The site on this homeodomain-like domain-containing protein from Amnibacterium posed a mixed chemical problem. Its helices presented a strip of small and nonpolar residues, with arginines on one side and glutamates on the other, so a binder had to cover a greasy surface while accommodating charges of both signs. The binder was a nanobody, numbered here sequentially along its chain, as is the target.

Target sequence: MSEGTERKRFERGVEALRQIPDPLRRLDAVRAAREELESLEAEAVRSARSEGATWKAIGALYGLSKQGAQQRFRASGVVREDG

Starting nanobody: QVQLVESGGGLVQPGGSLRLSCAASGSTYVLVARGWYRQAPGKQRELVAHITTSGRTYYADSVKGRFTISRDNAKNTVYLQMNSLKPEDTAVYYCNELDALLIAAGYTNPEFVDSWGQGTQVTVSS

Modelled complex:
């Protein structure tokens, strides 16, 4: 039952970004929002790894090789939690 | 609807420390920040610190270097360690939840907060 509520909150946030009138301010806000999503992405990668997902499987989501996935997420995982 | 329960407030001398806790329960949206606003008598609520579910943190300039926010995902709890407390830190501290995309869009005034705790008093005086 929470899926509809989460979607509405996400859409509200996107609409708030879209409504920023000044294009440069809007771009900066979108950049900041991307930063939050990138942090969430990195956490999702760490969670997947802790539950046994391979770098090959993660890479497949991005069209990357095992090594490509490791390289893409190396900086976000400076303190490795499981490998 | 998330329910937020804060604890850990009290009376402390200048230079002292307190640790606030905020436990969350109920269904929660994941793209959020949790943290604290504070309200001194006669003033508006102001942002103190927040941490997103992915771990990114923000601090008001007035508390940087003295306060540290952290999170325990297993307990769905955020903590505010307050060190080197000053009389001007005296306020009611309110745990809260706010959408991360709203934060990015600049919507951090208290009216944009989705959920509040009941508040905990912190008093710093001799």
């Amino acid at each position: 039952m929470s899926e509809g509520t989460e979607r509405k909150r996400f859409e509200r946030g996107v609409e708030a970004l879209r409504q920023i009138p000044d294009p440069l301010r809007r771009l900066d806000a979108v950049r900041a929002a991307r930063e939050e999503l990138e942090s969430l992405e990195a956490e999702a990668v760490r969670s997947a790894r802790s539950e046994g997902a391979t770098w090959k499987a993660i890479g497949a989501l991005y069209g990357l090789s095992k090594q490509g996935a490791q390289q893409r997420f190396r900086a976000s995982g400076v303190v490795r939690e499981d490998g | 609807q998330v329910q937020l329960v804060e604890s850990g407030g009290g009376l402390v001398q200048p230079g002292g420390s307190l640790r606030l806790s905020c436990a969350a329960s109920g269904s929660t949206y994941v793209l959020v920040a949790r943290g604290w606003y504070r309200q001194a008598p006669g003033k508006q609520r102001e942002l103190v610190a927040h941490i997103t579910t992915s771990g990114r943190t923000y601090y008001a300039d007035s508390v940087k270097g003295r306060f540290t926010i952290s999170r325990d995902n297993a307990k769905n709890t955020v903590y505010l360690q307050m060190n080197s407390l000053k009389p001007e830190d005296t306020a009611v501290y309110y745990c809260n939840e706010l959408d991360a995309l709203l934060i990015a869009a600049g919507y951090t005034n208290p009216e944009f907060v989705d959920s509040w705790g009941q508040g905990t008093q912190v008093t710093v005086s001799s």

All structures were computed, and every change in binding reflects a model's assessment of the predicted interface, not a measurement.

In the starting model, the nanobody's CDR1 lay against target Phe10, and CDR2 reached target Glu35, Glu36 and Ser39. CDR3 covered the strip around target Gly13, Ala16 and Ala33, while its Glu97, Asp99 and Asp114 paired with the target's arginines. Each candidate was built from the best design so far, called the parent, and compared with it. Edited positions always belong to the binder.

## Candidate 1: positions 31 and 97

With Leu31→Tyr/Glu97→Ile applied, predicted binding was greatly reduced. In the parent, Leu31 of CDR1 rested on target Phe10, Leu37 and Leu40, and Glu97 of CDR3 formed a salt bridge with target Arg9. The variant could not be placed reliably. Crowding a nonpolar patch and removing a charge pair were both plausible causes, which this candidate could not separate.

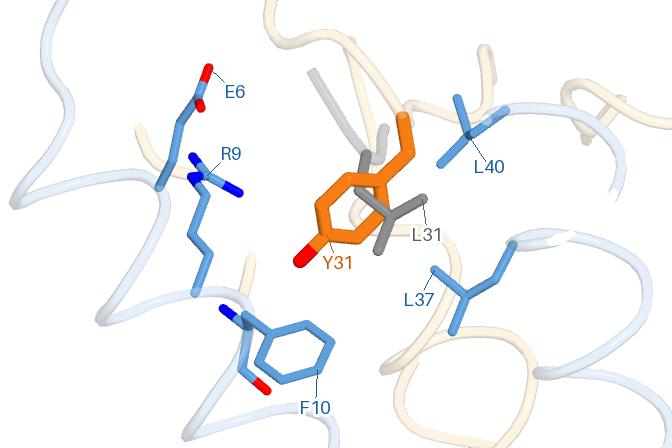
Leu31→Tyr near target Glu6, Arg9, Phe10, Leu37 and Leu40, with the old side chain gray, the new one orange and target residues blue. These views use one predicted model apiece and draw its polar contacts as dashes; the discussion ignores those that don't recur across predictions.

## Candidate 2: positions 29 and 103

The Tyr29→Phe/Ile103→Ala variant was predicted to engage the target less strongly than the parent. Tyr29 of CDR1 had lain against target Glu6, Arg9 and Phe10 and hydrogen-bonded to the Phe10 backbone. Phe29, lacking the hydroxyl, lost that bond and met Met1, Glu6 and Arg9, while binder Leu31 also left Phe10. Position 103 in CDR3 made no lasting contact in either form, although an indirect effect remained possible.

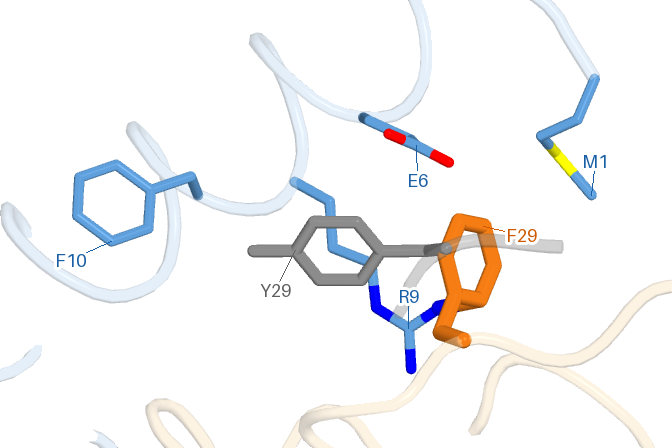
Tyr29→Phe with target Met1, Glu6, Arg9 and Phe10.

## Candidate 3: position 97

The computed effect of Glu97→Arg on binding was detrimental. The edit replaced the salt-bridge partner of target Arg9 with another positive charge, and no dependable pose emerged. Lost attraction, perhaps joined by repulsion, was the likely reason.

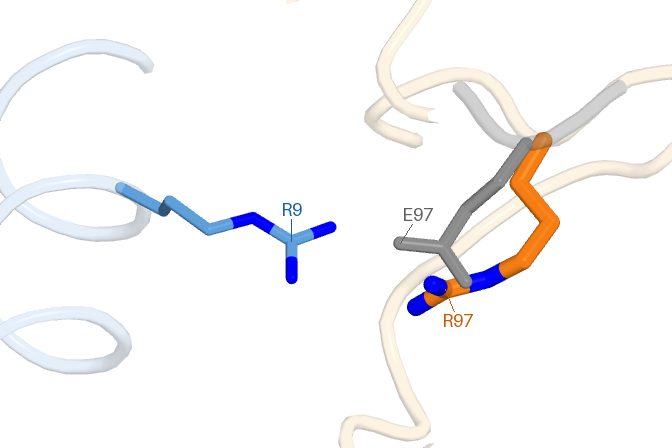
Glu97→Arg beside target Arg9.

## Candidate 4: position 52

With Thr52→Ser, the binder was expected to bind much as before. Thr52 of CDR2 had only grazed target Glu36. Ser52 hydrogen-bonded to it, as did the backbone of binder Thr53. Exposed hydrogen bonds compete with water, which may explain why these brought no clear gain. The parent was kept.

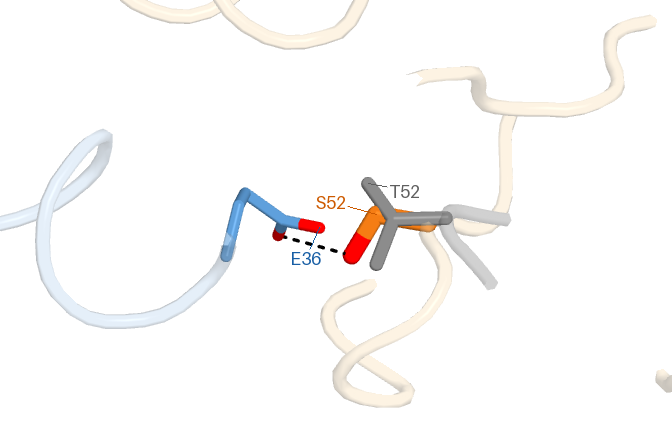
Thr52→Ser at target Glu36, with the old binder laid onto the new pose.

## Candidate 5: positions 31 and 58

Leu31→Arg/Tyr58→Arg severely impaired binding in the prediction, and the complex had no trustworthy arrangement. Tyr58 of CDR2 had held no stable contact, whereas Leu31 had occupied the patch of target Phe10, Leu37 and Leu40. Burying a charge among such residues is costly, making Arg31 the likelier cause, though it was not tested alone.

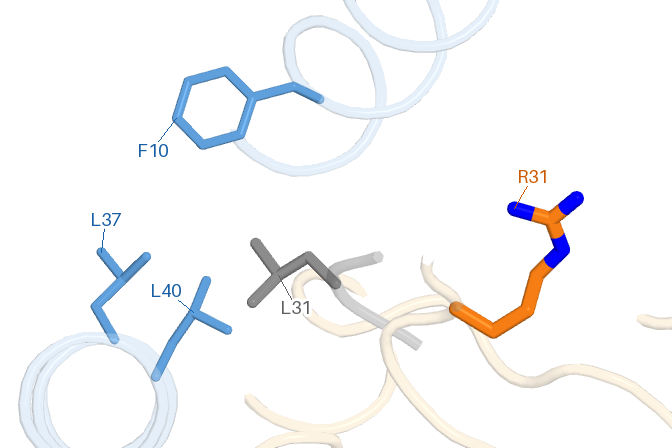
Leu31→Arg near target Phe10, Leu37 and Leu40, with the variant laid onto the earlier design's pose.

## Candidate 6: position 53

With Thr53→Arg applied, modelled binding was maintained. Thr53 of CDR2 had just brushed target Leu40. Arg53 lay against Leu40, formed a salt bridge with Glu43 and made a backbone hydrogen bond to Glu36. The cost of ordering a long, well-hydrated side chain may have offset these contacts, and the edit was not retained.

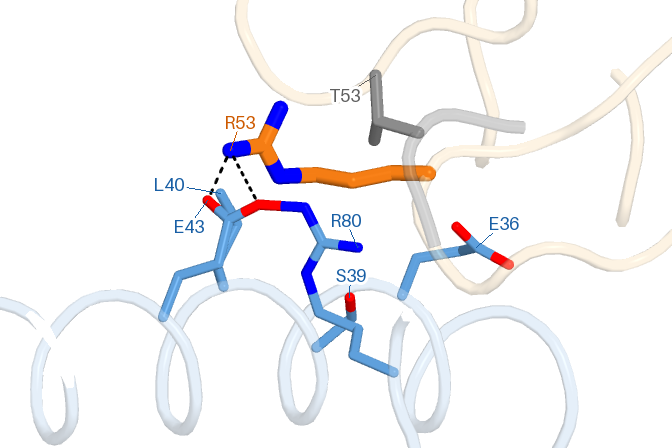
Thr53→Arg with target Glu36, Ser39, Leu40, Glu43 and Arg80, the old binder laid onto the new pose.

## Candidate 7: position 107

The Tyr107→Leu variant engaged the target more strongly than the parent did, according to the prediction. Tyr107 of CDR3 had rested on target Ala16, which Leu107 scarcely reached. Elsewhere, binder Thr53 gained a hydrogen bond to target Glu36. The local contacts did not explain the gain, though a smaller side chain might have let the loop settle differently. This became the parent.

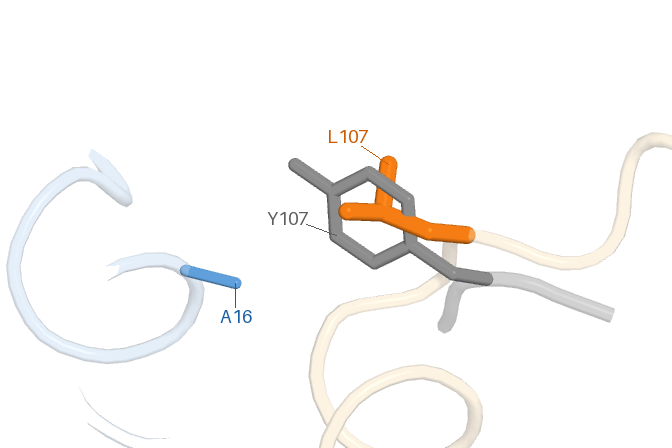
Tyr107→Leu beside target Ala16.

## Candidate 8: positions 52 and 100

The predicted effect of Thr52→Ser/Ala100→Phe was favorable. Ser52 kept the hydrogen bond to target Glu36 that Thr52 made in this parent, and Phe100 of CDR3 lay against Glu36 as the alanine had. Binder Leu101 gained target Val14 and binder Ala104 gained target Ala29, while Val30 and Leu31 left target Leu40 and Thr53 lost its bond to Glu36.

An aromatic ring can cover the nonpolar stem of a glutamate. Since Ser52 alone had been neutral on the earlier parent, Phe100 seemed the likelier contributor, but it was never isolated. Both edits were carried forward.

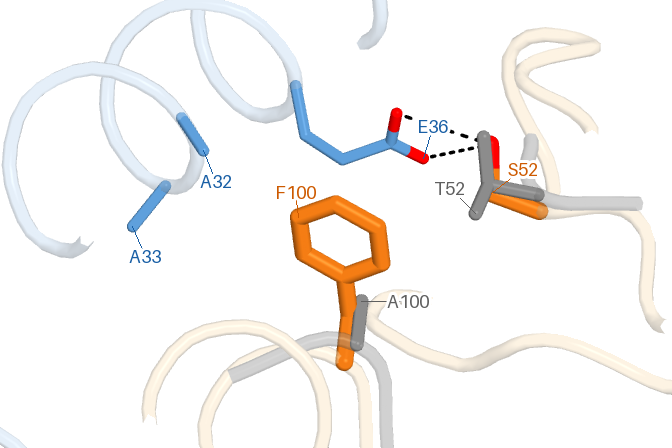
Ala100→Phe and Thr52→Ser with target Ala32, Ala33 and Glu36.

## Candidate 9: positions 53 and 104

With Thr53→Arg/Ala104→Leu, the binder was expected to bind about as avidly as the parent. Arg53 kept the contact with target Leu40 and again paired with Glu43. In CDR3, Leu104 spread over target Ala29, Ala32 and Ala33, where alanine had reached only Ala29. However, binder Arg56 came close to target Arg31, a like charge, which may have offset the added contacts. The parent stood.

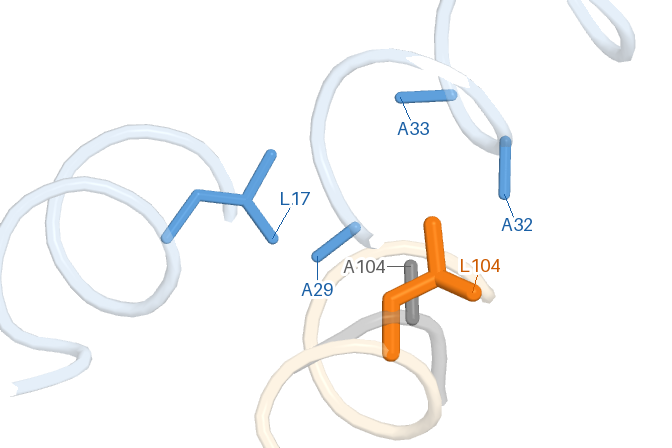
Ala104→Leu with target Leu17, Ala29, Ala32 and Ala33.

## Candidate 10: position 31

Leu31→Tyr, now alone, sharply impaired predicted binding. Tyr31 kept leucine's contacts with target Phe10 and Leu37 and added Leu40. Yet the salt bridges from binder Glu97 to target Arg9 and from binder Arg56 to target Glu36 both broke, and Arg56 approached target Arg31. The larger ring apparently shifted the binder out of register. Oversize would also fit the earlier results with tyrosine and arginine here.

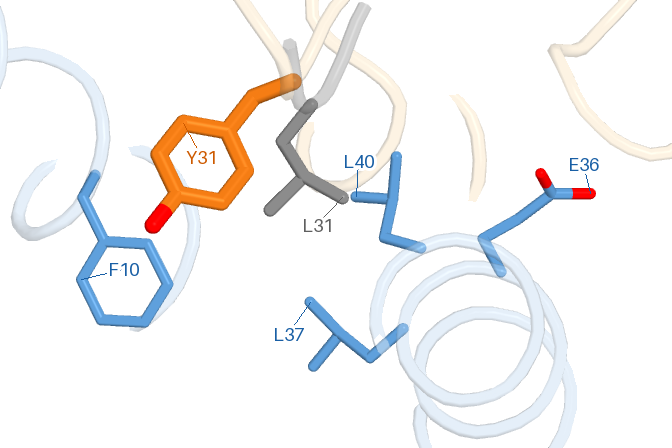
Leu31→Tyr with target Phe10, Glu36, Leu37 and Leu40.

## Candidate 11: positions 29 and 32

With Tyr29→Phe/Val32→Ile applied, computed binding was reduced. In this parent Tyr29 touched target Glu6 and Arg9, whereas Phe29 touched Arg9 and Phe10. Position 32 of CDR1 only skimmed Arg9 in either form. The binder regained contacts with target Leu40, but its Arg56 lost the salt bridge to Glu36 and its Leu101 left Val14. This second decline with Phe29 hinted that the hydroxyl mattered, although both candidates carried another edit.

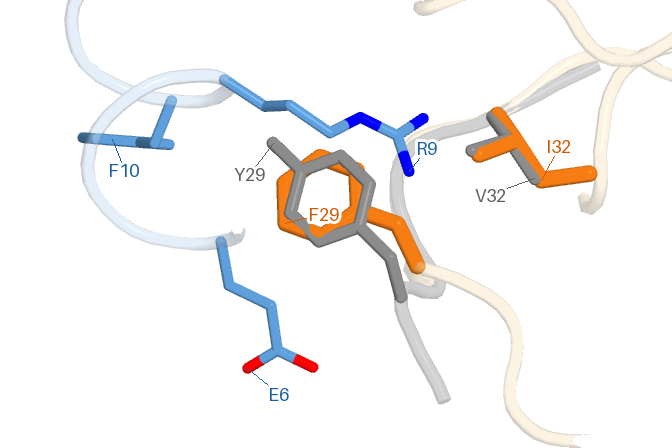
Tyr29→Phe and Val32→Ile with target Glu6, Arg9 and Phe10.

## Candidate 12: position 97

The Glu97→Met variant was modelled as engaging the target less strongly than the parent. Methionine gave up the salt bridge to target Arg9 and found no lasting replacement. Binder Asp99 and Leu102 also lost packing against target Arg9 and Arg12, respectively. A neutral residue had now cost predicted binding as a positive one had, suggesting that the acid itself was useful.

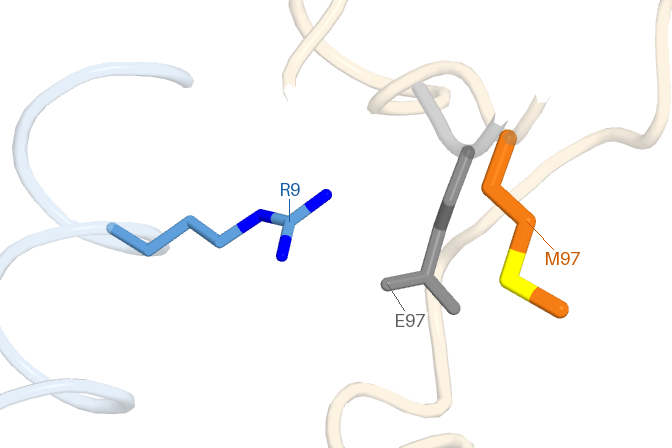
Glu97→Met beside target Arg9.

## Candidate 13: positions 29 and 107

The predicted effect of Tyr29→Ser/Leu107→Pro was strongly detrimental, and the binder's placement became uncertain. Serine removed the ring that had covered target Glu6 and Arg9. Leu107 had hardly met target Ala16, but proline restricts the backbone and could have reshaped CDR3. Either edit might have been responsible.

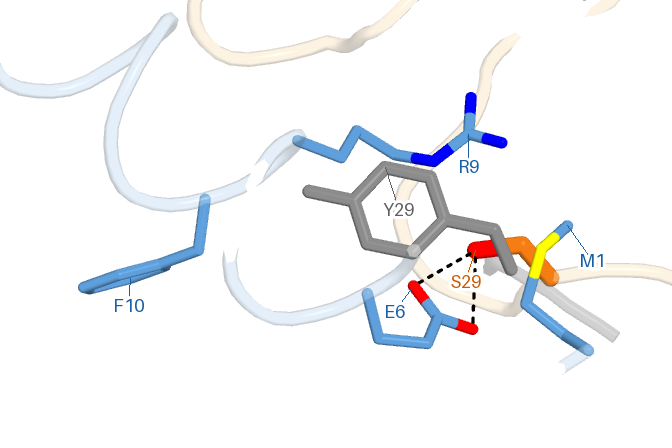
Tyr29→Ser with target Met1, Glu6, Arg9 and Phe10.

## Candidate 14: positions 56 and 104

With Arg56→Tyr/Ala104→Trp, the binder was expected to bind far less avidly. Arg56 of CDR2 had formed salt bridges with target Glu35 and Glu36, while Tyr56 offered only a hydrogen bond to Glu35. Trp104 sat on target Ala32 and Ala33 instead of Ala29. Binder Phe100 reached target Leu37 and Leu40, but Glu97 lost target Arg9 and Leu101 lost target Val14. Missing charge and excess bulk could each have disturbed the fit.

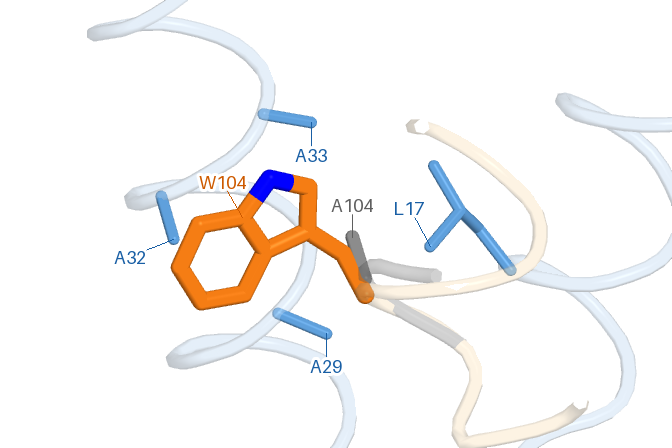
Ala104→Trp with target Leu17, Ala29, Ala32 and Ala33.

## Candidate 15: positions 101 and 102

Leu101→Phe/Leu102→Gly heavily impaired modelled binding and left no credible pose. Leu101 of CDR3 had nestled among target Phe10, Gly13, Val14 and Ala33, and Leu102 had leaned on target Arg12. A rigid ring may have fitted that hollow poorly, while glycine removed a contacting side chain and could have loosened the loop.

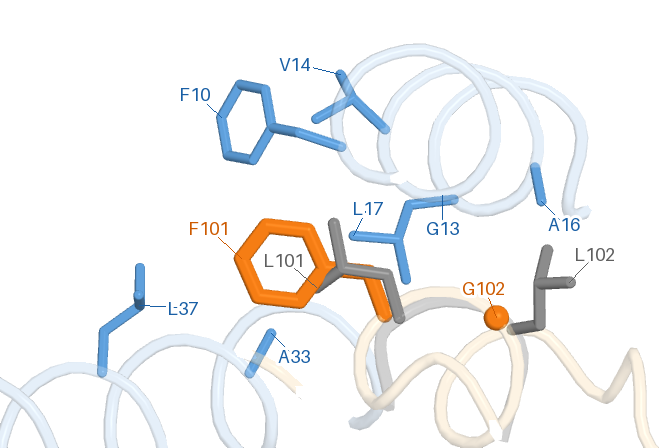
Leu101→Phe and Leu102→Gly with target Phe10, Gly13, Val14, Ala16, Leu17, Ala33 and Leu37.

## Candidate 16: positions 102 and 104

With Leu102→Phe/Ala104→Leu applied, predicted binding was enhanced. Phe102 extended from target Arg12 onto Gly13 and Ala16, and Leu104 again covered Ala29, Ala32 and Ala33. Binder Leu101 gained target Leu17 and binder Ala105 gained target Ile20, although Asp99 lost its salt bridges to target Arg9 and Arg12.

Glycine and alanine leave a helix face open to larger partners, and the added nonpolar cover apparently outweighed the lost charge pairs. Leu104 had brought no net gain alongside Arg53, but neither present edit was tested alone. Both were kept.

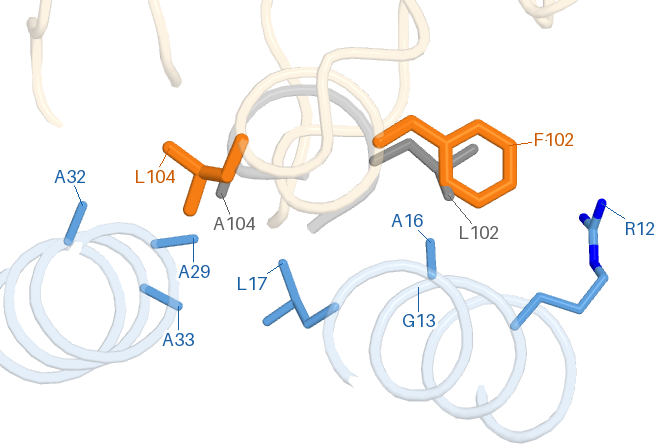
Leu102→Phe and Ala104→Leu with target Arg12, Gly13, Ala16, Leu17, Ala29, Ala32 and Ala33.

## The resulting design

Candidate 16 was the best overall, carrying Thr52→Ser/Ala100→Phe/Leu102→Phe/Ala104→Leu/Tyr107→Leu. Its predicted binding was far better than that of the start, with moderate confidence in the modelled interface.

Final nanobody: QVQLVESGGGLVQPGGSLRLSCAASGSTYVLVARGWYRQAPGKQRELVAHISTSGRTYYADSVKGRFTISRDNAKNTVYLQMNSLKPEDTAVYYCNELDFLFILAGLTNPEFVDSWGQGTQVTVSS

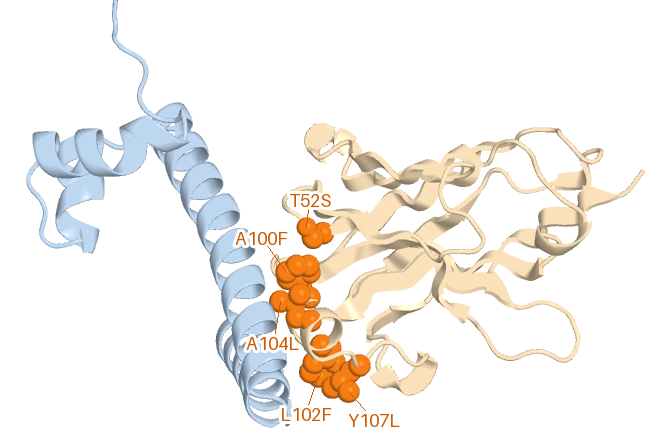
The whole final complex, with the target pale blue, the binder pale orange and side chains that differ from the start as orange spheres.

## What the target asked of a binder

The predictions favored a nonpolar CDR3 spread across the target's small helical residues. Binder Leu101 sat among target Phe10, Gly13, Val14 and Leu17, with Phe102 over Gly13 and Ala16, Leu104 over Ala29, Ala32 and Ala33, and Phe100 against Glu36. Leucine was preferred to tyrosine at binder position 107.

Around this core, the models favored keeping binder Leu31 on target Phe10 and Leu37, Tyr29 beside target Glu6 and Arg9, and Arg56 facing target Glu35 and Glu36. Either small hydroxyl residue served at position 52. An acid at 97 was preferred wherever it was tested, although its salt bridge was not among the final contacts.

The predictions argued against larger residues at 31 and against removing the charge at 97. Less certainly, because they came in pairs, they disfavored Phe or Ser at 29, Tyr56, Phe101, Gly102, Trp104 and Pro107. Extra polar contacts from positions 52 and 53 brought no clear predicted benefit by themselves.